# Tuning an antibody Fv against a Eubacteriales protein

The starting design is an antibody Fv that sits along a helix of its target, the putative bifunctional signaling protein/50S ribosomal protein L9 from Eubacteriales (possibly one domain of it). All structures and outcomes here are computed predictions, untested by experiment.

Target: MTAAQAADELLSLKGVKASFVVFPSGENVQMSARSLGEVNVQVILEALGGGGNSTTAGGRVENTDVETVKSRLLEAIDAYFEK

Starting design: VH: EVKLHQSGAELVNPGASVKISCKAPGYIFTLRPIEWVKQRPGHGLEWIGEIFARVNYTNYNEKFKDKATFTADTSSNTAYMQLSSLTSDDSAVYYCAKHGLRYWGQGTTVTVSS VL: DIELTQSPSSMYASLGERVTITCKASQDISKYLNWFQQKPGKSPKTLIYHASNLMDGVPSRFSGSGSGQDYSLIISSLEFEDMGIYYCLQRFKLPYTFGGGTKLELK

Predicted starting complex, target first:
């Protein structure tokens, strides 16, 4: 529970269209994403080795820290909107 | 193509501060971070850190957290790095870059006089 | 911090020769490794990203390979314009770190 409570919500894209949460879990970092359907969070999370569906996605990055995953996730979000 | 344009060379006194600018195209300025890199002869390349301008989120290499400060002005599509309390060890060429260091500015030479 | 050790630190090679430059990481970096070329007085130029993906406009004689801790940049047939210093960079874990460089000179 402490690790989940330390989670950081990264970005509310173009209003409240998608949310992303990353949090530490031991030596790993967990990711969770939700959207209302317009933003395909599956595509974004797949860039970090995660998966799910267009409105709900998650994943785990091993042997890393929150700062690294947050940076990668922000870059994946930006890459998604470049296209 | 993406072109990053940095401010010109600086000759500064020890103990002073300097602020280097990096201008990027507006259509991509808020996407992807601006990253900063230091290059000294004999010390190779060092990653200083990054700023995601859209969300004002920064990551600093711990080595530089008391030396460098990143800001961004989205209205002018310009990122800034301020270097403080300058010493001779800060004399270097400083680069900005984008897209995971795919696109590099031309570099800004900072020379700290004695 | 993740350390990258490049080998050799410098080398001489002849035109047309196959050149291999290596980069060893202090831990598994899962192919989060880029290669750069820098010529005197110029900004670095990215050649390879994510261990093996060639940047657009980079000649096909350049290639990258590797996984885990061990990575290589290969120039299949050396050209005069390939002289310079080559760096690797890991982007697996903050802070990102560069290798020490490999100076490639014409024999």
């Amino acid at each position: 529970m402490t690790a989940a409570q330390a989670a950081d919500e990264l970005l509310s894209l173009k209003g409240v269209k998608a949310s992303f949460v990353v949090f530490p879990s031991g030596e790993n970092v967990q990711m969770s994403a939700r959207s209302l359907g317009e933003v395909n969070v599956q595509v974004i999370l797949e860039a970090l080795g995660g998966g799910g569906n267009s409105t709900t996605a998650g994943g785990r990055v091993e042997n890393t820290d929150v700062e690294t995953v947050k940076s990668r996730l922000l870059e994946a979000i930006d890459a998604y909107f470049e296209k | 193509e993406v072109k990053l344009h940095q401010s010109g060379a600086e000759l500064v006194n020890p103990g002073a501060s300097v602020k280097i600018s990096c201008k990027a195209p507006g259509y991509i300025f808020t996407l992807r971070p601006i990253e900063w890199v230091k290059q000294r002869p004999g010390h190779g390349l060092e990653w200083i850190g990054e700023i995601f301008a859209r969300v004002n989120y920064t990551n600093y290499n711990e080595k530089f957290k008391d030396k460098a400060t990143f800001t961004a002005d989205t209205s002018s599509n310009t990122a800034y790095m301020q270097l403080s309390s300058l010493t001779s060890d800060d004399s270097a060429v400083y680069y900005c870059a984008k897209h995971g260091l795919r696109y590099w500015g031309q570099g800004t030479t900072v020379t700290v006089s004695s | 911090d993740i350390e990258l050790t490049q080998s050799p630190s410098s080398m001489y090679a002849s035109l047309g020769e196959r050149v291999t430059i290596t980069c060893k990481a202090s831990q598994d970096i899962s192919k989060y490794l880029n290669w750069f070329q820098q010529k005197p007085g110029k900004s670095p130029k990215t050649l390879i990203y994510h261990a093996s993906n060639l940047m657009d406009g980079v000649p096909s004689r350049f290639s990258g390979s590797g996984s885990g801790q061990d990575y290589s940049l290969i120039i299949s047939s050396l050209e005069f314009e390939d002289m310079g210093i080559y760096y690797c960079l890991q982007r697996f874990k903050l802070p990102y770190t560069f290798g020490g460089g490999t100076k490639l000179e014409l024999k």

Numbering is sequential along each chain. In CDR-H1, heavy L31 and R32 lie against target D78, heavy R32 forms a salt bridge with target E82, and heavy P33 touches target E75. In CDR-H2, heavy F52, V55 and Y57 gather around target L74, while heavy E50 hydrogen-bonds to target S71. Light Y32 and F92 meet target R72, and light L94 rests on target E67 and T68.

Each variant is built from, and compared with, the best design so far, called the parent.

## 1. Light Y32S

Problem: What happens when a small serine replaces this CDR-L1 tyrosine?

Solution: The change is predicted to diminish binding and is dropped. The tyrosine lies against target R72, whereas serine makes no lasting contact, probably for lack of reach. Heavy L31 and R32 also lose their packing against target D78.

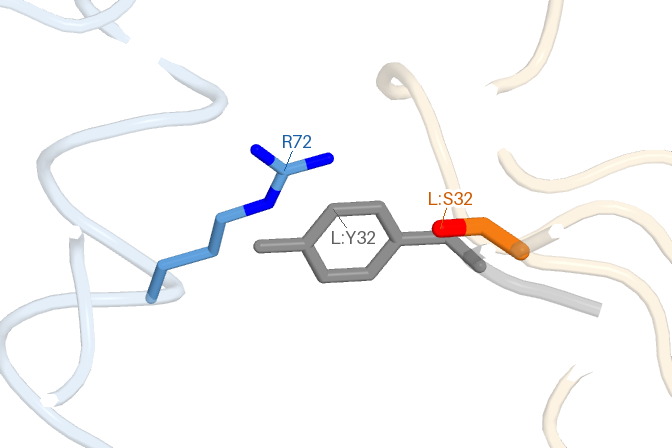
Light Y32S beside target R72, with the old side chain gray, the new one orange and target residues blue. Dashes in these pictures mark polar contacts in a single prediction; the discussion ignores those that don't recur across predictions.

## 2. Heavy Y57F/light L94V

Problem: Does removing a hydroxyl and shortening a leucine matter?

Solution: Together the changes are predicted to diminish binding, so the parent stays. Heavy F57 still touches target K70 and L74, and light V94 keeps the leucine's contacts with target E67 and T68. The contacts do not explain the loss.

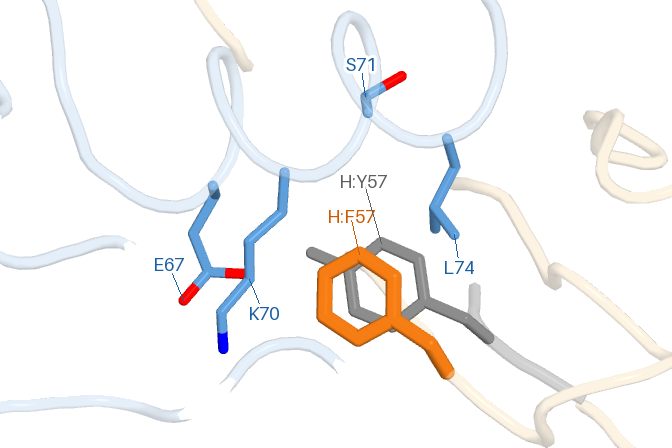
Heavy Y57F with target E67, K70, S71 and L74.

## 3. Heavy Y57E/H99Y

Problem: How does an acid in CDR-H2 fare alongside a tyrosine in CDR-H3?

Solution: This pair is predicted to diminish binding sharply and is discarded. No reliable pose emerges. Glutamate plausibly suits target L74 less than the ring it replaces, but the change at heavy 99, previously without steady contact, may also contribute.

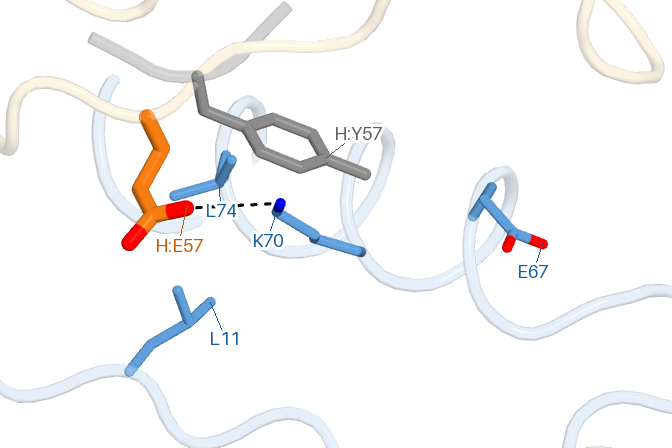
Heavy Y57E with target L11, E67, K70 and L74.

## 4. Heavy F29S/light L94N

Problem: What follows when two hydrophobic residues become polar?

Solution: The combination is predicted to boost binding and becomes the parent. Light N94 gives up the leucine's packing, keeps the backbone hydrogen bond with target T68 and adds another with target D65. Nearby, light F92 gains contacts with target N63 and T64. Asparagine may suit this polar loop, although heavy F29S, with no steady contact before or after, could help indirectly.

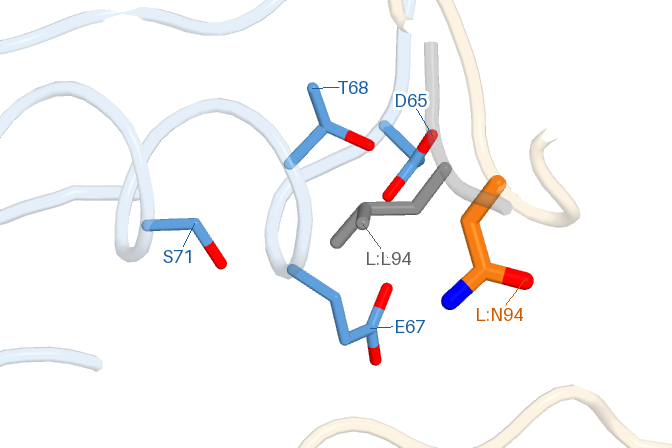
Light L94N with target D65, E67, T68 and S71.

## 5. Heavy F52I/N59D

Problem: How does CDR-H2 respond to a branched side chain and a new acid?

Solution: These changes are predicted to diminish binding greatly, and neither is kept. The variant's placement is uncertain. In the parent, heavy F52 covers target S71 and L74, while heavy N59 touches target E67 and hydrogen-bonds to target S71. Losing the ring, bringing an acid near target E67, or both could be responsible.

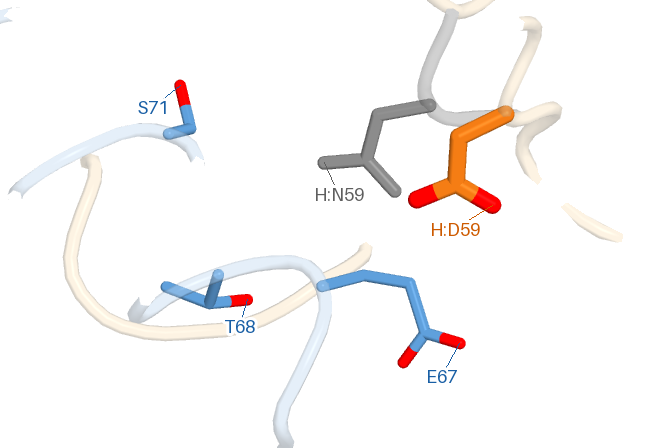
Heavy N59D with target E67, T68 and S71.

## 6. Heavy L31E

Problem: What does glutamate do in place of this CDR-H1 leucine?

Solution: It is predicted to diminish binding severely, leaving the parent in place. The leucine nestles against target L13, L74, I77 and D78, whereas the variant has no dependable pose. A negative charge probably fits poorly among hydrophobic residues and beside an aspartate.

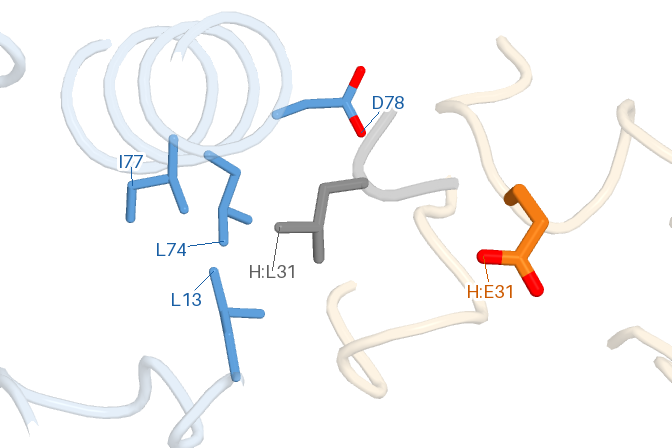
Heavy L31E, laid onto the parent's pose, with target L13, L74, I77 and D78.

## 7. Light R91N

Problem: What if this CDR-L3 arginine becomes a shorter, neutral residue?

Solution: The parent stands, as the swap is predicted to diminish binding strongly. Arginine forms a salt bridge with target E75, while asparagine only grazes target T68 and R72. The lost charge pair is the likely cause.

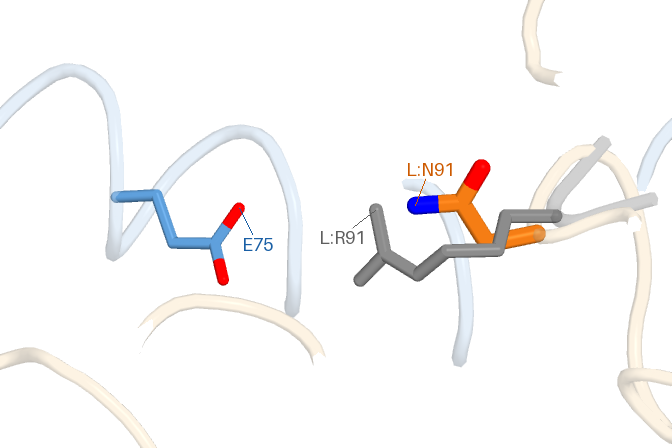
Light R91N with target E75.

## 8. Heavy L31H

Problem: How does histidine compare with leucine here?

Solution: Histidine is predicted to diminish binding greatly and is set aside. It keeps contact with target L74, I77 and D78, including the backbone hydrogen bond, but loses target L13. Since so much survives, its polarity may be the problem in this largely hydrophobic patch.

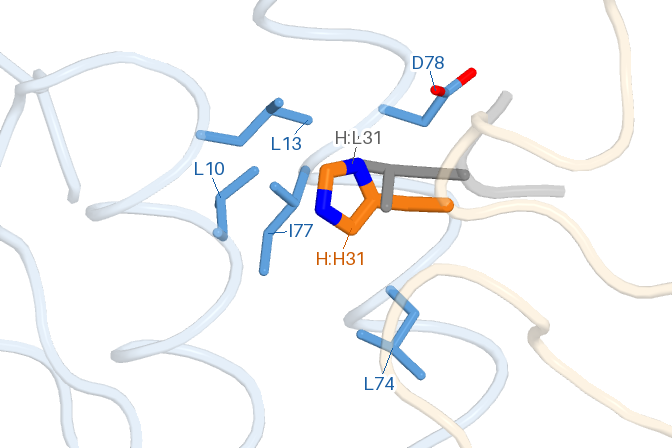
Heavy L31H with target L10, L13, L74, I77 and D78.

## 9. Light K93Y

Problem: What comes of exchanging a flexible lysine for an aromatic ring?

Solution: The exchange is predicted to diminish binding steeply and is not retained. The lysine rests on target T64, and the variant cannot be placed with confidence. The ring may be too bulky, or the positive charge may matter near the acidic target E62 and D65.

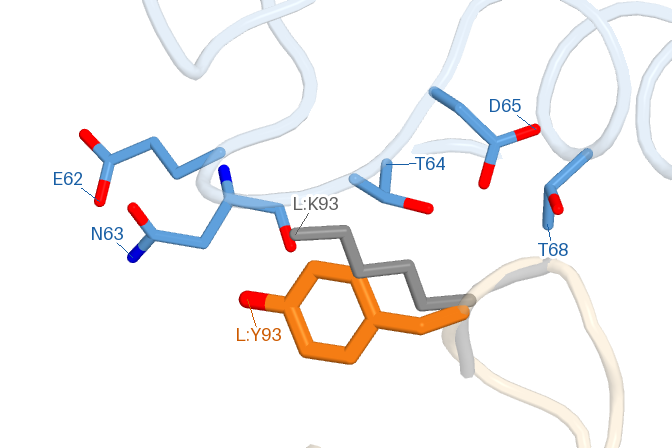
Light K93Y, laid onto the parent's pose, with target E62, N63, T64, D65 and T68.

## 10. Heavy I28F/R32K

Problem: What do a new ring and a different basic residue do in CDR-H1?

Solution: They are predicted to boost binding, and both carry forward. In the parent, heavy R32 forms a salt bridge with target D78 alone, whereas lysine also reaches target E82. Elsewhere, heavy F52 gains contact with target E75, and light Q27 bonds to the backbone of target N63. Better charge pairing is a plausible reason, but heavy F28 may contribute despite making no steady contact.

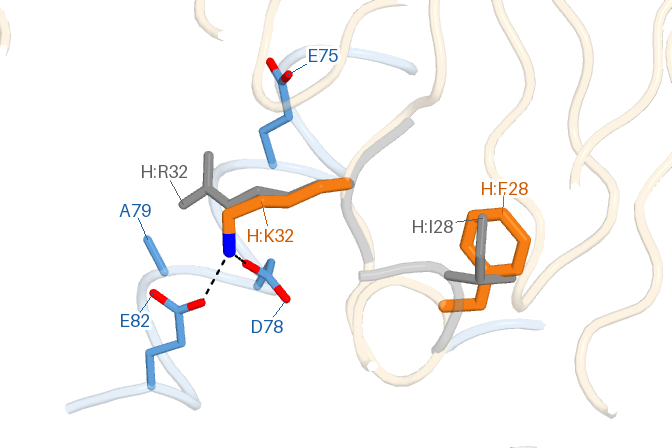
Heavy I28F/R32K with target E75, D78, A79 and E82.

## 11. Light F92Q

Problem: How does an amide compare with this CDR-L3 ring?

Solution: Predicted binding is about unchanged, so the parent remains. Phenylalanine packs against target N63, T64 and R72. Glutamine instead adds hydrogen bonds to target R72 and the backbone of target E62 and N63, which seem to offset the lost packing.

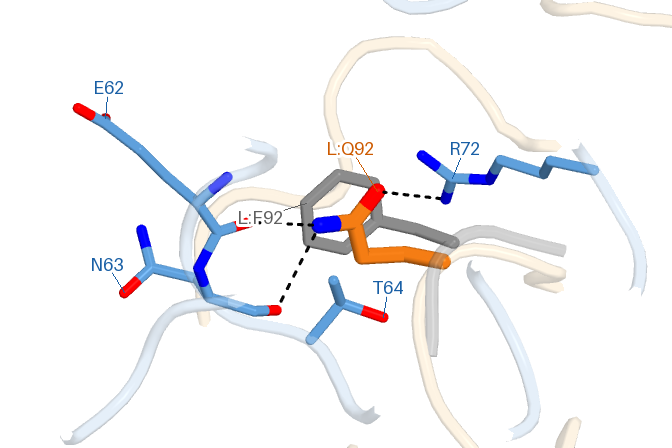
Light F92Q with target E62, N63, T64 and R72.

## 12. Light Y32F

Problem: What if this tyrosine loses only its hydroxyl?

Solution: Removing it is predicted to boost binding, giving a new parent. The ring still lies against target R72, which gains a salt bridge with heavy E50 and loses its contacts with light F92. Taken with the serine variant, this suggests that the ring is the useful part, offering a flat face to the arginine.

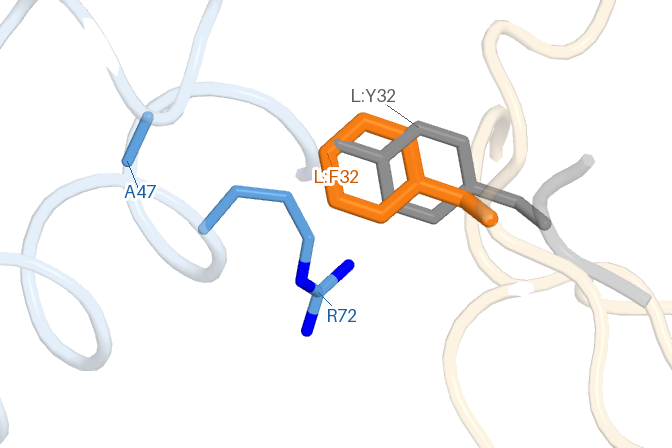
Light Y32F with target A47 and R72.

## 13. Heavy P33H/G100H

Problem: What happens when histidines replace a proline and a glycine?

Solution: The pair is predicted to diminish binding sharply and is dropped. Heavy H100 hydrogen-bonds to target E75, which glycine only brushes, but heavy H33 loses the proline's contact there. Heavy L31 also loses its packing on target L74 and I77 and its backbone bond with target D78. Altered loop shapes may cost more than the new contacts return.

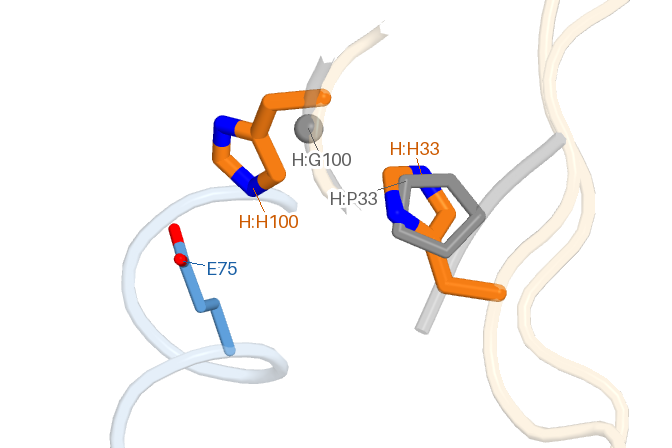
Heavy P33H/G100H with target E75.

## 14. Heavy K32R/light N94F

Problem: How does restoring arginine combine with a new ring in CDR-L3?

Solution: Together they are predicted to diminish binding greatly, so the parent holds. Arginine keeps the salt bridges with target D78 and E82. Light F94 lies against target E67, T68 and S71 but loses the backbone bond with target D65, and heavy E50 loses its salt bridge with target R72. Suspicion falls on the bulky ring, though neither change is tested alone.

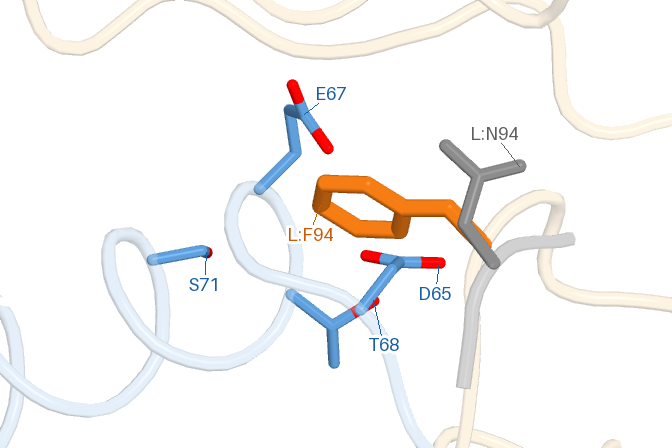
Light N94F with target D65, E67, T68 and S71.

## 15. Heavy L31F/Y57W

Problem: What do larger aromatic side chains do at these positions?

Solution: They are predicted to leave binding about level and are not adopted. Heavy F31 trades target L74 for K14, keeping target I77 and D78. Heavy W57 spreads over target E67, K70, S71 and L74 but lacks the tyrosine's hydrogen bond to the backbone of target E67. Gains and losses appear to balance.

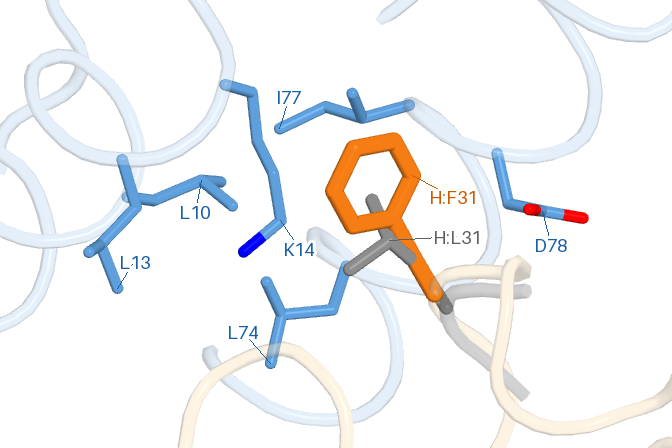
Heavy L31F with target L10, L13, K14, L74, I77 and D78.

## 16. Heavy Y57M/light Y96N

Problem: What if two tyrosines give way to methionine and asparagine?

Solution: Little difference in binding is predicted, and the parent is kept. Methionine preserves the packing against target K70 and L74. Light N96 loses the tyrosine's contacts with target T68 and R72, while heavy N59 gains a hydrogen bond to target S71. Neither ring seems essential in this combination.

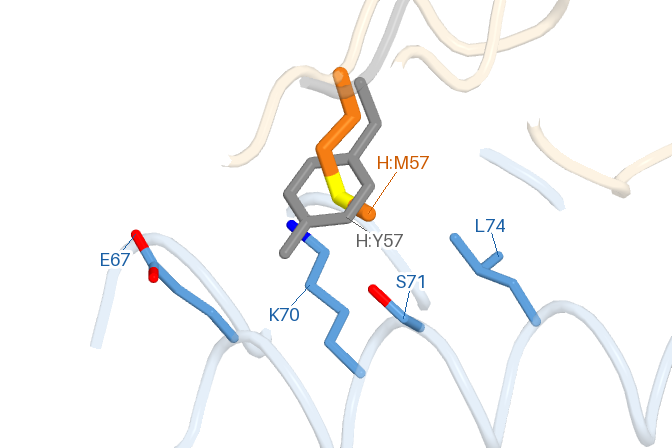
Heavy Y57M with target E67, K70, S71 and L74.

## 17. Heavy Y57S/light R91H

Problem: How do serine and histidine fare in place of tyrosine and arginine?

Solution: These changes are predicted to diminish binding severely and are discarded. No trustworthy pose results. Serine is probably too small to cover target K70 and L74, and a mostly neutral histidine is unlikely to replace the salt bridge with target E75. Their separate costs are unknown.

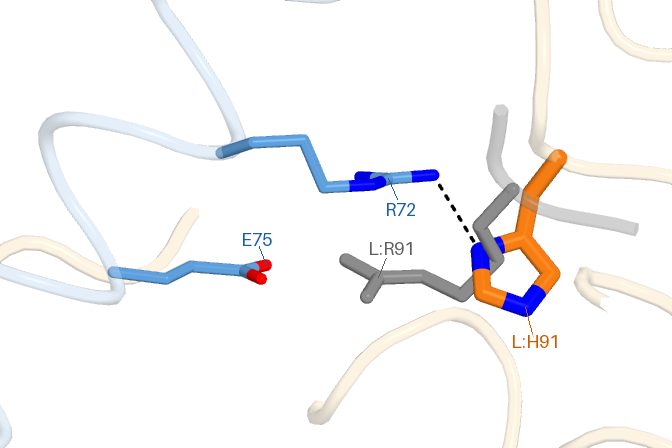
Light R91H with target R72 and E75.

## 18. Heavy Y57L/light F32Y

Problem: What results from a leucine in CDR-H2 and a restored hydroxyl in CDR-L1?

Solution: The combination is predicted to diminish binding strongly and is left behind. Heavy L57 touches only target K70, and heavy V55 also loses target L74. Light Y32 still meets target R72, but that arginine's salt bridge with heavy E50 disappears. Both changes may contribute, since the light one reverses an earlier gain.

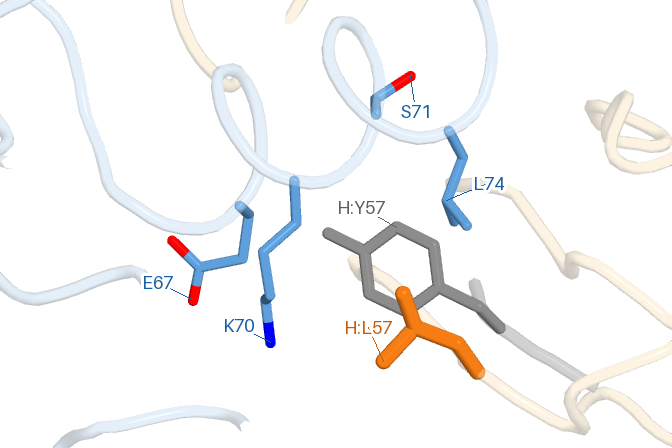
Heavy Y57L with target E67, K70, S71 and L74.

## The resulting design

Variant 12 is the best overall. Its changes from the start, heavy I28F/F29S/R32K and light Y32F/L94N, are together predicted to boost binding greatly, and its interface is modelled with confidence.

Final design: VH: EVKLHQSGAELVNPGASVKISCKAPGYFSTLKPIEWVKQRPGHGLEWIGEIFARVNYTNYNEKFKDKATFTADTSSNTAYMQLSSLTSDDSAVYYCAKHGLRYWGQGTTVTVSS VL: DIELTQSPSSMYASLGERVTITCKASQDISKFLNWFQQKPGKSPKTLIYHASNLMDGVPSRFSGSGSGQDYSLIISSLEFEDMGIYYCLQRFKNPYTFGGGTKLELK

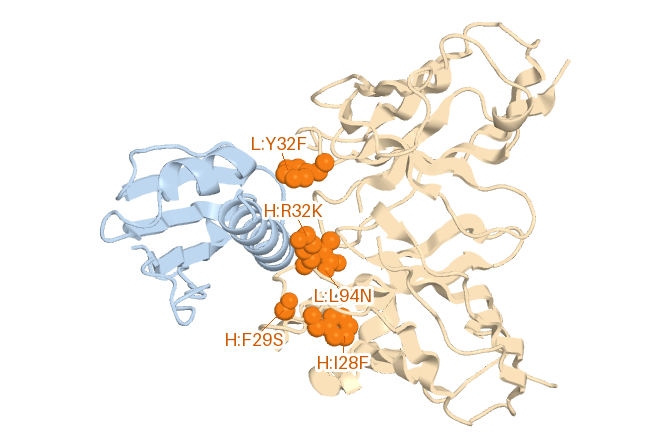
The whole final complex, with the target pale blue, the binder pale orange and side chains that differ from the start as orange spheres.

## What this target wants

Around target L74 and I77, the predictions favor hydrophobic cover from heavy L31, F52, V55 and Y57. Phenylalanine at heavy 31 and tryptophan or methionine at heavy 57 are tolerated in the combinations tried. Variants with phenylalanine, leucine, serine or glutamate at heavy 57 fare worse, though each carries a second change.

Along the acidic stretch of the helix, they favor positive partners: light R91 for target E75, and heavy K32 for target D78 and E82. Target R72 is best served by phenylalanine at light 32, with heavy E50 supplying the opposite charge. Near target N63 to T68, they favor lysine at light 93, probably asparagine at light 94, and either phenylalanine or glutamine at light 92.

The predictions argue against polar or acidic residues at heavy 31, a small residue at light 32, tyrosine at light 93 and losing the charge at light 91. Less certainly, they discourage bulk at light 94 or at heavy 33 and 100, where new contacts come at the expense of existing ones.